Mutating a nanobody against a KTSC domain-containing protein

The target is a KTSC domain-containing protein: MDRTAVRSREIALIGYDENTRVLEVTFRRGGVYRFKNVPADMHHKLIHAESIGTFFSGEIKGRYDYEKIS

The starting nanobody, numbered sequentially along its chain: QVQLQESGGGLVQPGGSLRLSCAASGFTENTYYLSWVRQAPGEGREWVSSISMRGGKTFYAKSVKGRFTIARDNVKNTLYLLMDSLKSDDTAVYYCAKLTRRNGELEPSWGQGTQVTVSS

Co-folded model of the target and the binder:
Amino acid sequence: MDRTAVRSREIALIGYDENTRVLEVTFRRGGVYRFKNVPADMHHKLIHAESIGTFFSGEIKGRYDYEKIS
Amino acid sequence: QVQLQESGGGLVQPGGSLRLSCAASGFTENTYYLSWVRQAPGEGREWVSSISMRGGKTFYAKSVKGRFTIARDNVKNTLYLLMDSLKSDDTAVYYCAKLTRRNGELEPSWGQGTQVTVSS
Repeated sequence: MDRTAVRSREIALIGYDENTRVLEVTFRRGGVYRFKNVPADMHHKLIHAESIGTFFSGEIKGRYDYEKIS
Repeated sequence: QVQLQESGGGLVQPGGSLRLSCAASGFTENTYYLSWVRQAPGEGREWVSSISMRGGKTFYAKSVKGRFTIARDNVKNTLYLLMDSLKSDDTAVYYCAKLTRRNGELEPSWGQGTQVTVSS
């Protein structure tokens, strides 16, 4: 999975695997989380958001099952 | 300041068609996506469609899939959005965007927008 740094106060890296539909988020304060069953259009909404952190908190956090992997 | 220039907006009736164009100064090797986003009155910006620079893969928001077609011309550095079967809900300012890696980070750039109004 390719990971890209983003401009956000909270989020350092975003990765997405279209085949598995896994969204990976690396937080600047620590922690890497994989969100399951995230559709590709949601990934595009996230990376095009005016505030990536605000969009994540409002539209992704709490809506998809996830696991912390570090 | 303006690096992306949209055109082709206008007033159309429901069921009508428009083609939006975006002249973009030089697509760079670090550009990941070219995209359209829109902003309806009183709403935040909504992603509409993207095309990847590598492989030319297209992506559409559920609300426009099957009605809109994104395309690019790399020689002319022009991005298009062909809009068919327009609905009143499509009324918005449409912005061309490019997502480019700059200083190690993914950074979007937007143009000034072109108004699309769908009204009977």

Every structure and outcome here is computed, and none comes from measurement.

Problem. What does G to I at position 104, in the binder's CDR3, do?

Solution. Predicted binding is far weaker. Glycine only grazes target A5, yet with isoleucine no reliable complex emerges. The loop may need glycine's flexibility or small size.

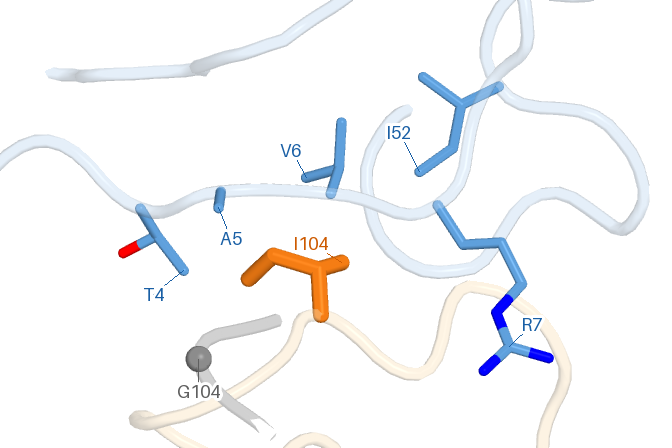
G to I at position 104, overlaid on the earlier pose, with the old residue gray, the new orange, and target T4, A5, V6, R7 and I52 blue. Here and below, any dashes link polar atoms that lie close in one sampled model; the text follows the consensus of the predictions, so the two can differ.

Problem. How does L to W at position 99, also in CDR3, fare?

Solution. The calculation disfavors it. Tryptophan keeps leucine's packing against target I47 and H48 and adds a hydrogen bond to H48. However, binder L106 leaves target I47 and binder E107 loses its salt bridge to target R7, suggesting that the bulky ring displaces the loop.

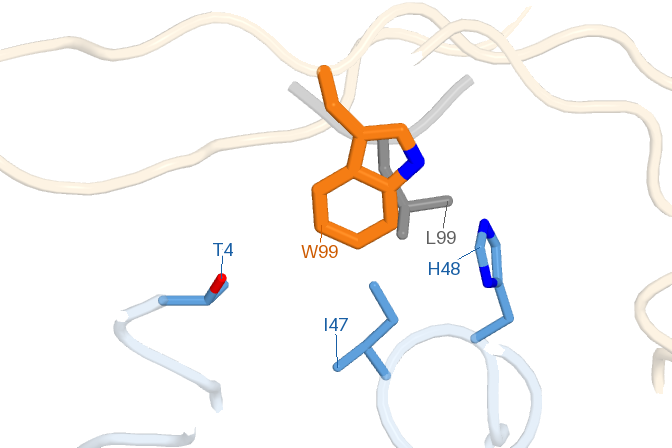
L to W at position 99, with target T4, I47 and H48.

Problem. What follows from F to K at position 59, in CDR2?

Solution. The predicted effect is strongly negative. Phenylalanine rests against target E18, A40 and H44, while the lysine variant cannot be placed with confidence. A flexible, charged chain probably cannot replace the ring's packing, even near a glutamate.

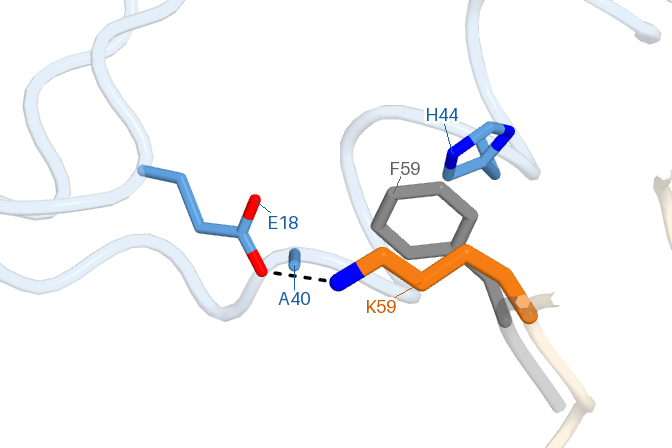
F to K at position 59, with target E18, A40 and H44.

Problem. What about G to R at position 104?

Solution. This variant is predicted to bind more weakly. Arginine, like glycine, merely brushes target A5, so the contacts do not explain the loss.

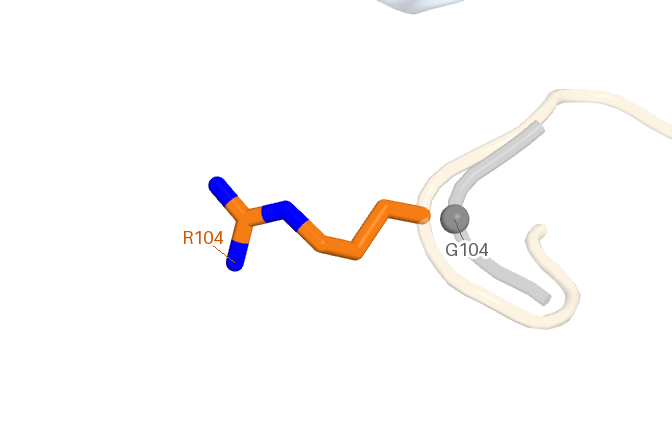
G to R at position 104, with no target residue near enough to draw.

Problem. How does the calculation treat L to T at position 99?

Solution. It is heavily disfavored. Leucine's packing against target I47 and H48 gives way to an uncertain pose. Threonine may be too short and polar to cover this helical surface.

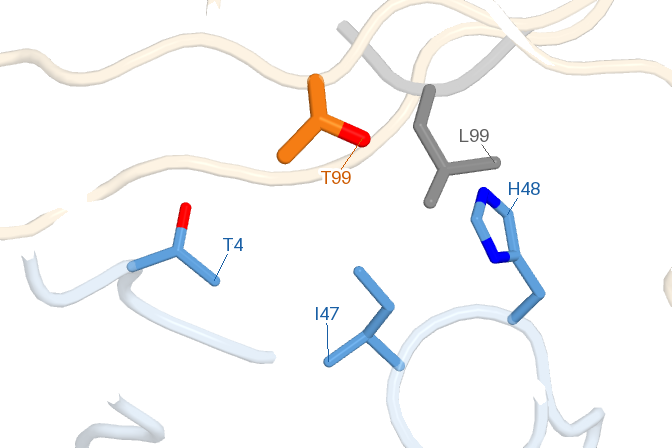
L to T at position 99, with target T4, I47 and H48.

Problem. In CDR1, what comes of Y to T at position 33?

Solution. Predicted binding is weaker. Tyrosine lies against target H44 and I47, whereas threonine only skims target H48. Binder S50 and L106 also lose their respective contacts with target H44 and I47, so the ring may support its neighbors.

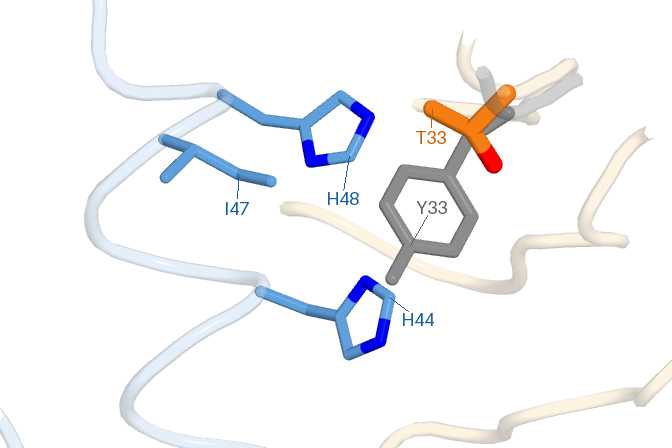
Y to T at position 33, with target H44, I47 and H48.

Problem. And L to N at position 99?

Solution. The predicted effect is large and negative, with no dependable pose. Asparagine is close to leucine in size but polar, which suggests that packing against target I47 and H48 calls for hydrophobicity.

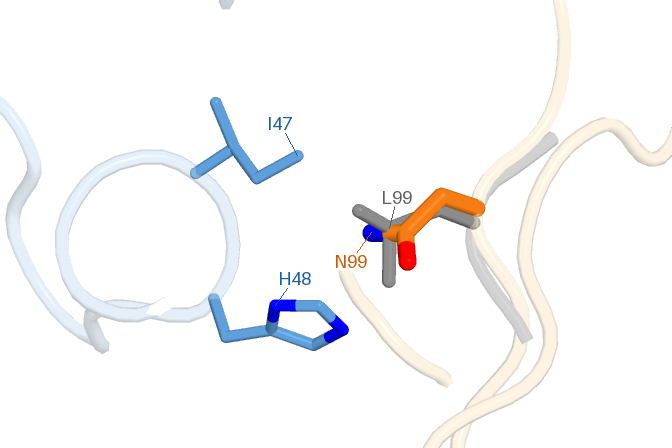
L to N at position 99, overlaid on the earlier pose, with target I47 and H48.

Problem. What happens with E to I at position 105, in CDR3?

Solution. The variant is predicted to bind much more tightly and becomes the running best. Glutamate touches target A5 and forms a salt bridge with R7; isoleucine lies along target A5, V6 and R7. Nonpolar packing on this loop may be worth more than a charge pair that competes with water.

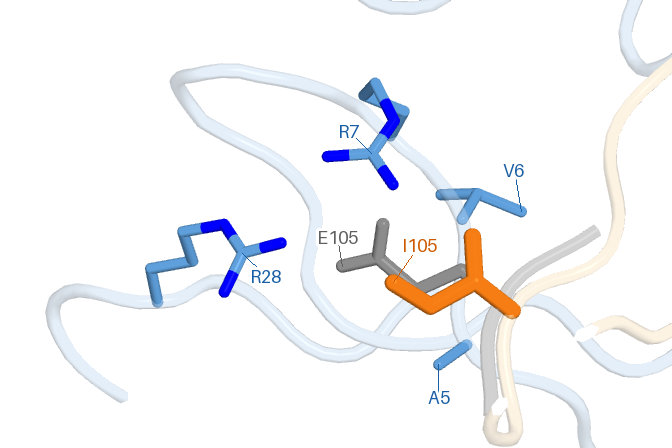
E to I at position 105, with target A5, V6, R7 and R28.

Problem. With I105 carried forward, what does L to P at position 106 do?

Solution. Predicted binding falls sharply, and no convincing pose remains. Leucine touches target T4 and makes a backbone hydrogen bond with target A5. Proline lacks an amide hydrogen and restricts the backbone, which probably disrupts that pairing.

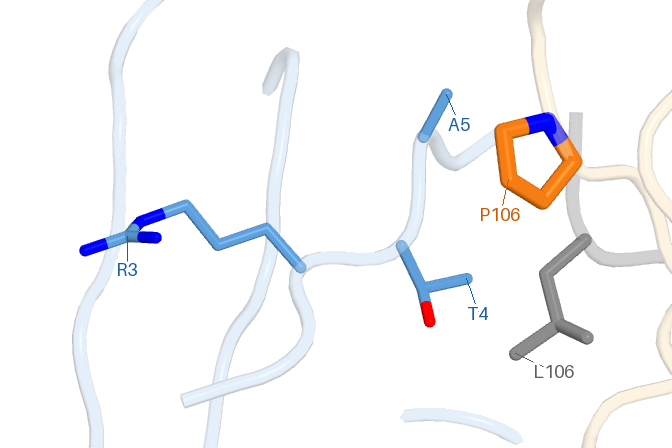
L to P at position 106, with target R3, T4 and A5.

Problem. How does Y to W at position 32, in CDR1, compare with the running best?

Solution. The predicted effect is positive, and the mutation is kept. Tyrosine scarcely reaches target D2, while the larger tryptophan meets target T4, H43 and I47, a plausible source of the gain. Other contacts shift: binder S50 gains a hydrogen bond to target H48, binder L106 moves from target T4 to V6, and binder I105 leaves target A5 and V6.

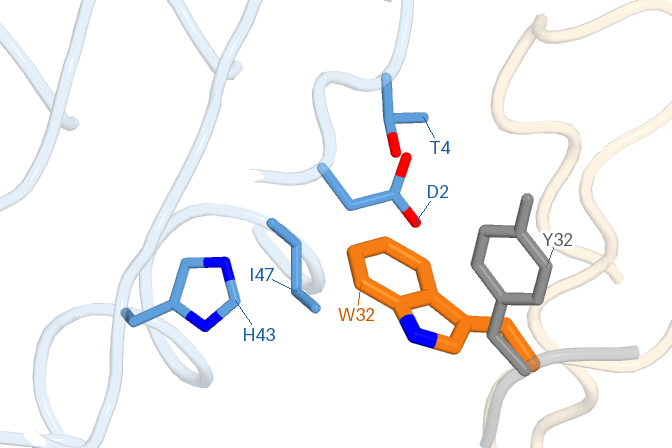
Y to W at position 32, with target D2, T4, H43 and I47.

Problem. What is the effect of S to H at position 50, in CDR2?

Solution. Predicted binding is much weaker. Serine's hydrogen bonds to target H44 and H48 are replaced by packing. Although binder I105 regains contacts, binder W32, Y33 and F59 all lose some, as if the ring crowds the interface.

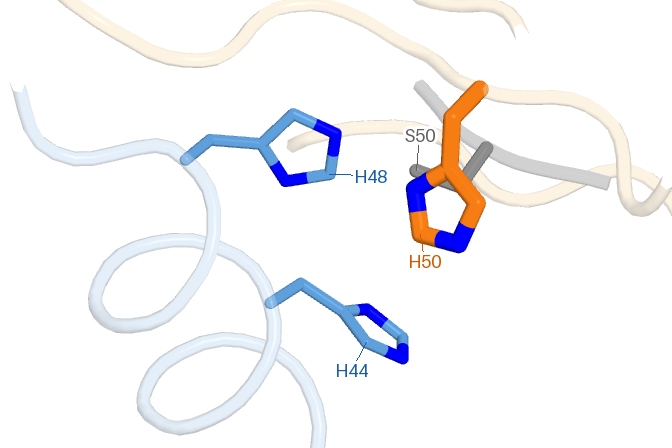
S to H at position 50, with target H44 and H48.

Problem. Where does P to R at position 108, in CDR3, lead?

Solution. The calculation favors it, and it joins the running best. Proline has no lasting contact, but arginine hydrogen bonds to the backbone of target I47 and A49 and leans on I52. Its long reach and hydrogen bond donors suit backbone carbonyls, apparently outweighing contacts lost by binder W32, S50 and L106.

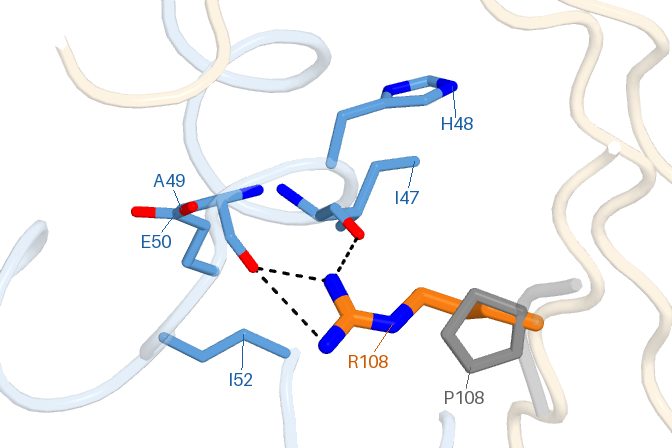
P to R at position 108, with target I47, H48, A49, E50 and I52.

Problem. On this running best, how does Y to T at position 33 fare?

Solution. It is predicted to bind far more weakly. Tyrosine's packing against target H44 and I47 disappears, and binder W32, S50 and F59 lose contacts too. The neighboring tryptophan seems unable to stand in for it.

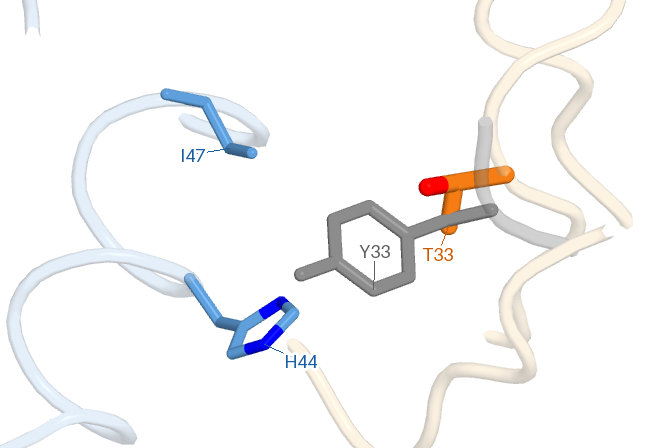
Y to T at position 33, with target H44 and I47.

Problem. What about W to Q at position 32?

Solution. Predicted binding is about the same, and W32 stays. Glutamine gives up the packing against target H43 and I47. Perhaps in compensation, binder K57 settles against target E18 and binder R101 hydrogen bonds to the backbone of target R3.

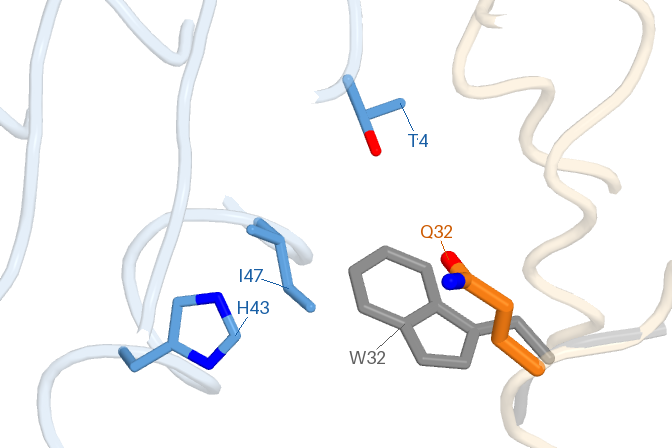
W to Q at position 32, with target T4, H43 and I47.

Problem. What does a trial of L to Y at position 99 show?

Solution. The mutation is strongly disfavored by the calculation. Tyrosine keeps leucine's contact with target H48 but loses I47, while binder V37 leaves target H48 and binder S50 switches from target H44 to H48. With tryptophan, threonine and asparagine also disfavored, both shape and hydrophobicity appear to matter.

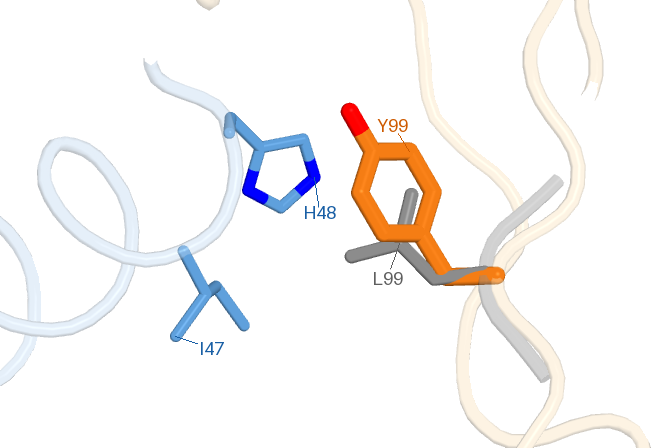
L to Y at position 99, with target I47 and H48.

Problem. How does R to K at position 101, in CDR3, turn out?

Solution. The predicted effect is neutral, so R101 remains. Both side chains touch target T4, and lysine adds a hydrogen bond to it and a salt bridge with target D2. These polar bonds may only repay the cost of shedding water.

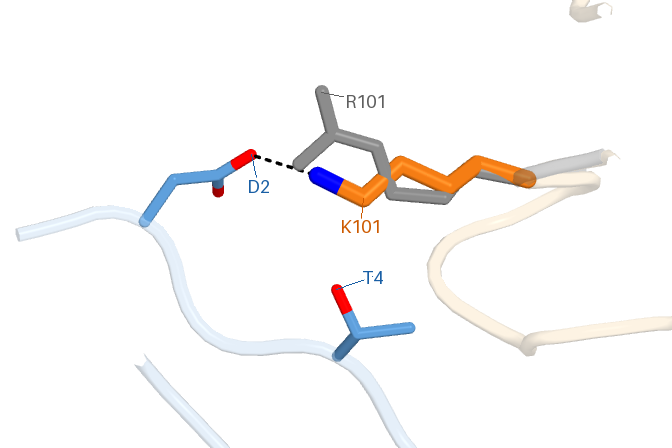
R to K at position 101, with target D2 and T4.

Problem. Next door, what comes of T to S at position 100?

Solution. Predicted binding is essentially unchanged, and T100 stays. Neither residue makes a persistent contact with the target.

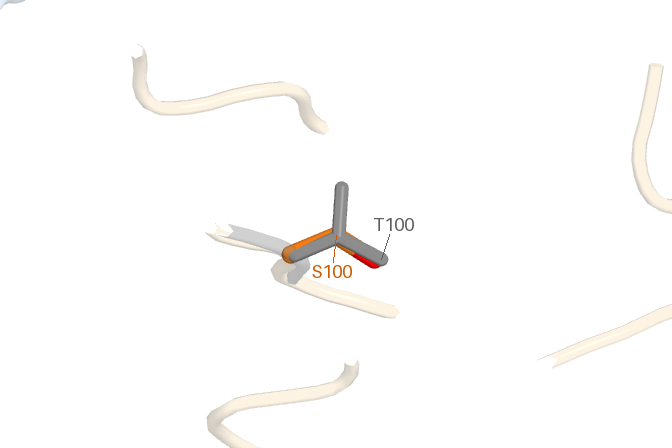
T to S at position 100, with no target residue near enough to draw.

Problem. What happens with R to S at position 101?

Solution. The predicted effect is negative. Serine loses arginine's contact with target T4. Binder W32, G104 and L106 engage that threonine instead, but W32 leaves target H43 and I47. Since lysine is tolerated, length or positive charge probably matters here.

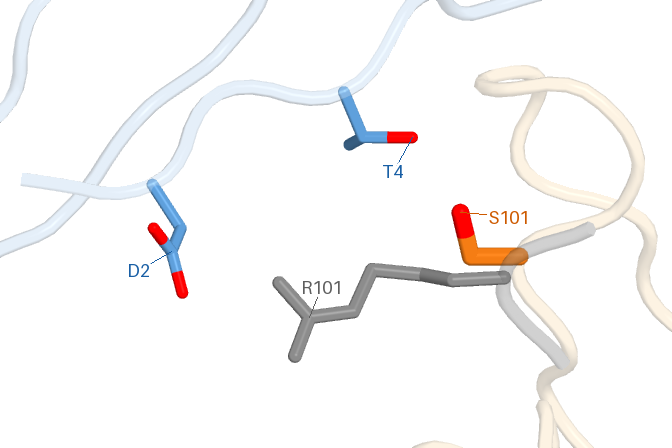
R to S at position 101, with target D2 and T4.

The overall best combines E to I at position 105, Y to W at position 32 and P to R at position 108. Its interface is confidently modelled, and it is predicted to bind far more tightly than the start.

Its sequence is: QVQLQESGGGLVQPGGSLRLSCAASGFTENTWYLSWVRQAPGEGREWVSSISMRGGKTFYAKSVKGRFTIARDNVKNTLYLLMDSLKSDDTAVYYCAKLTRRNGILERSWGQGTQVTVSS

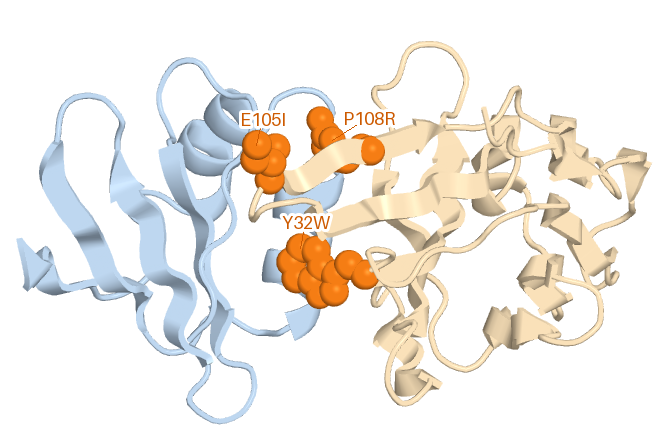
The final complex, with the target pale blue, the binder pale orange and the mutated side chains as orange spheres.

What, then, does this target want? The predictions favor covering its helical H44, I47 and H48 with aromatic rings at binder positions 33 and 59, leucine at 99 and a small hydrogen-bonding serine at 50. Binder S35, V37 and W47 also meet this helix, and binder K57 pairs with target E18, though none is tested. Arginine at 108 is favored for reaching the target backbone at the helix end. At 32, tryptophan is preferred to tyrosine, but glutamine does about as well as tryptophan in a later design.

Along the target loop from T4 to R7, the predictions favor a long, positive side chain at binder position 101, and G104 and L106 pairing with the backbone of target A5. Isoleucine is much preferred to glutamate at 105, although its packing does not persist in the final model. The calculations argue against bulk at 50 or 104, polar or aromatic replacements at 99, threonine at 33, lysine at 59, serine at 101 and proline at 106.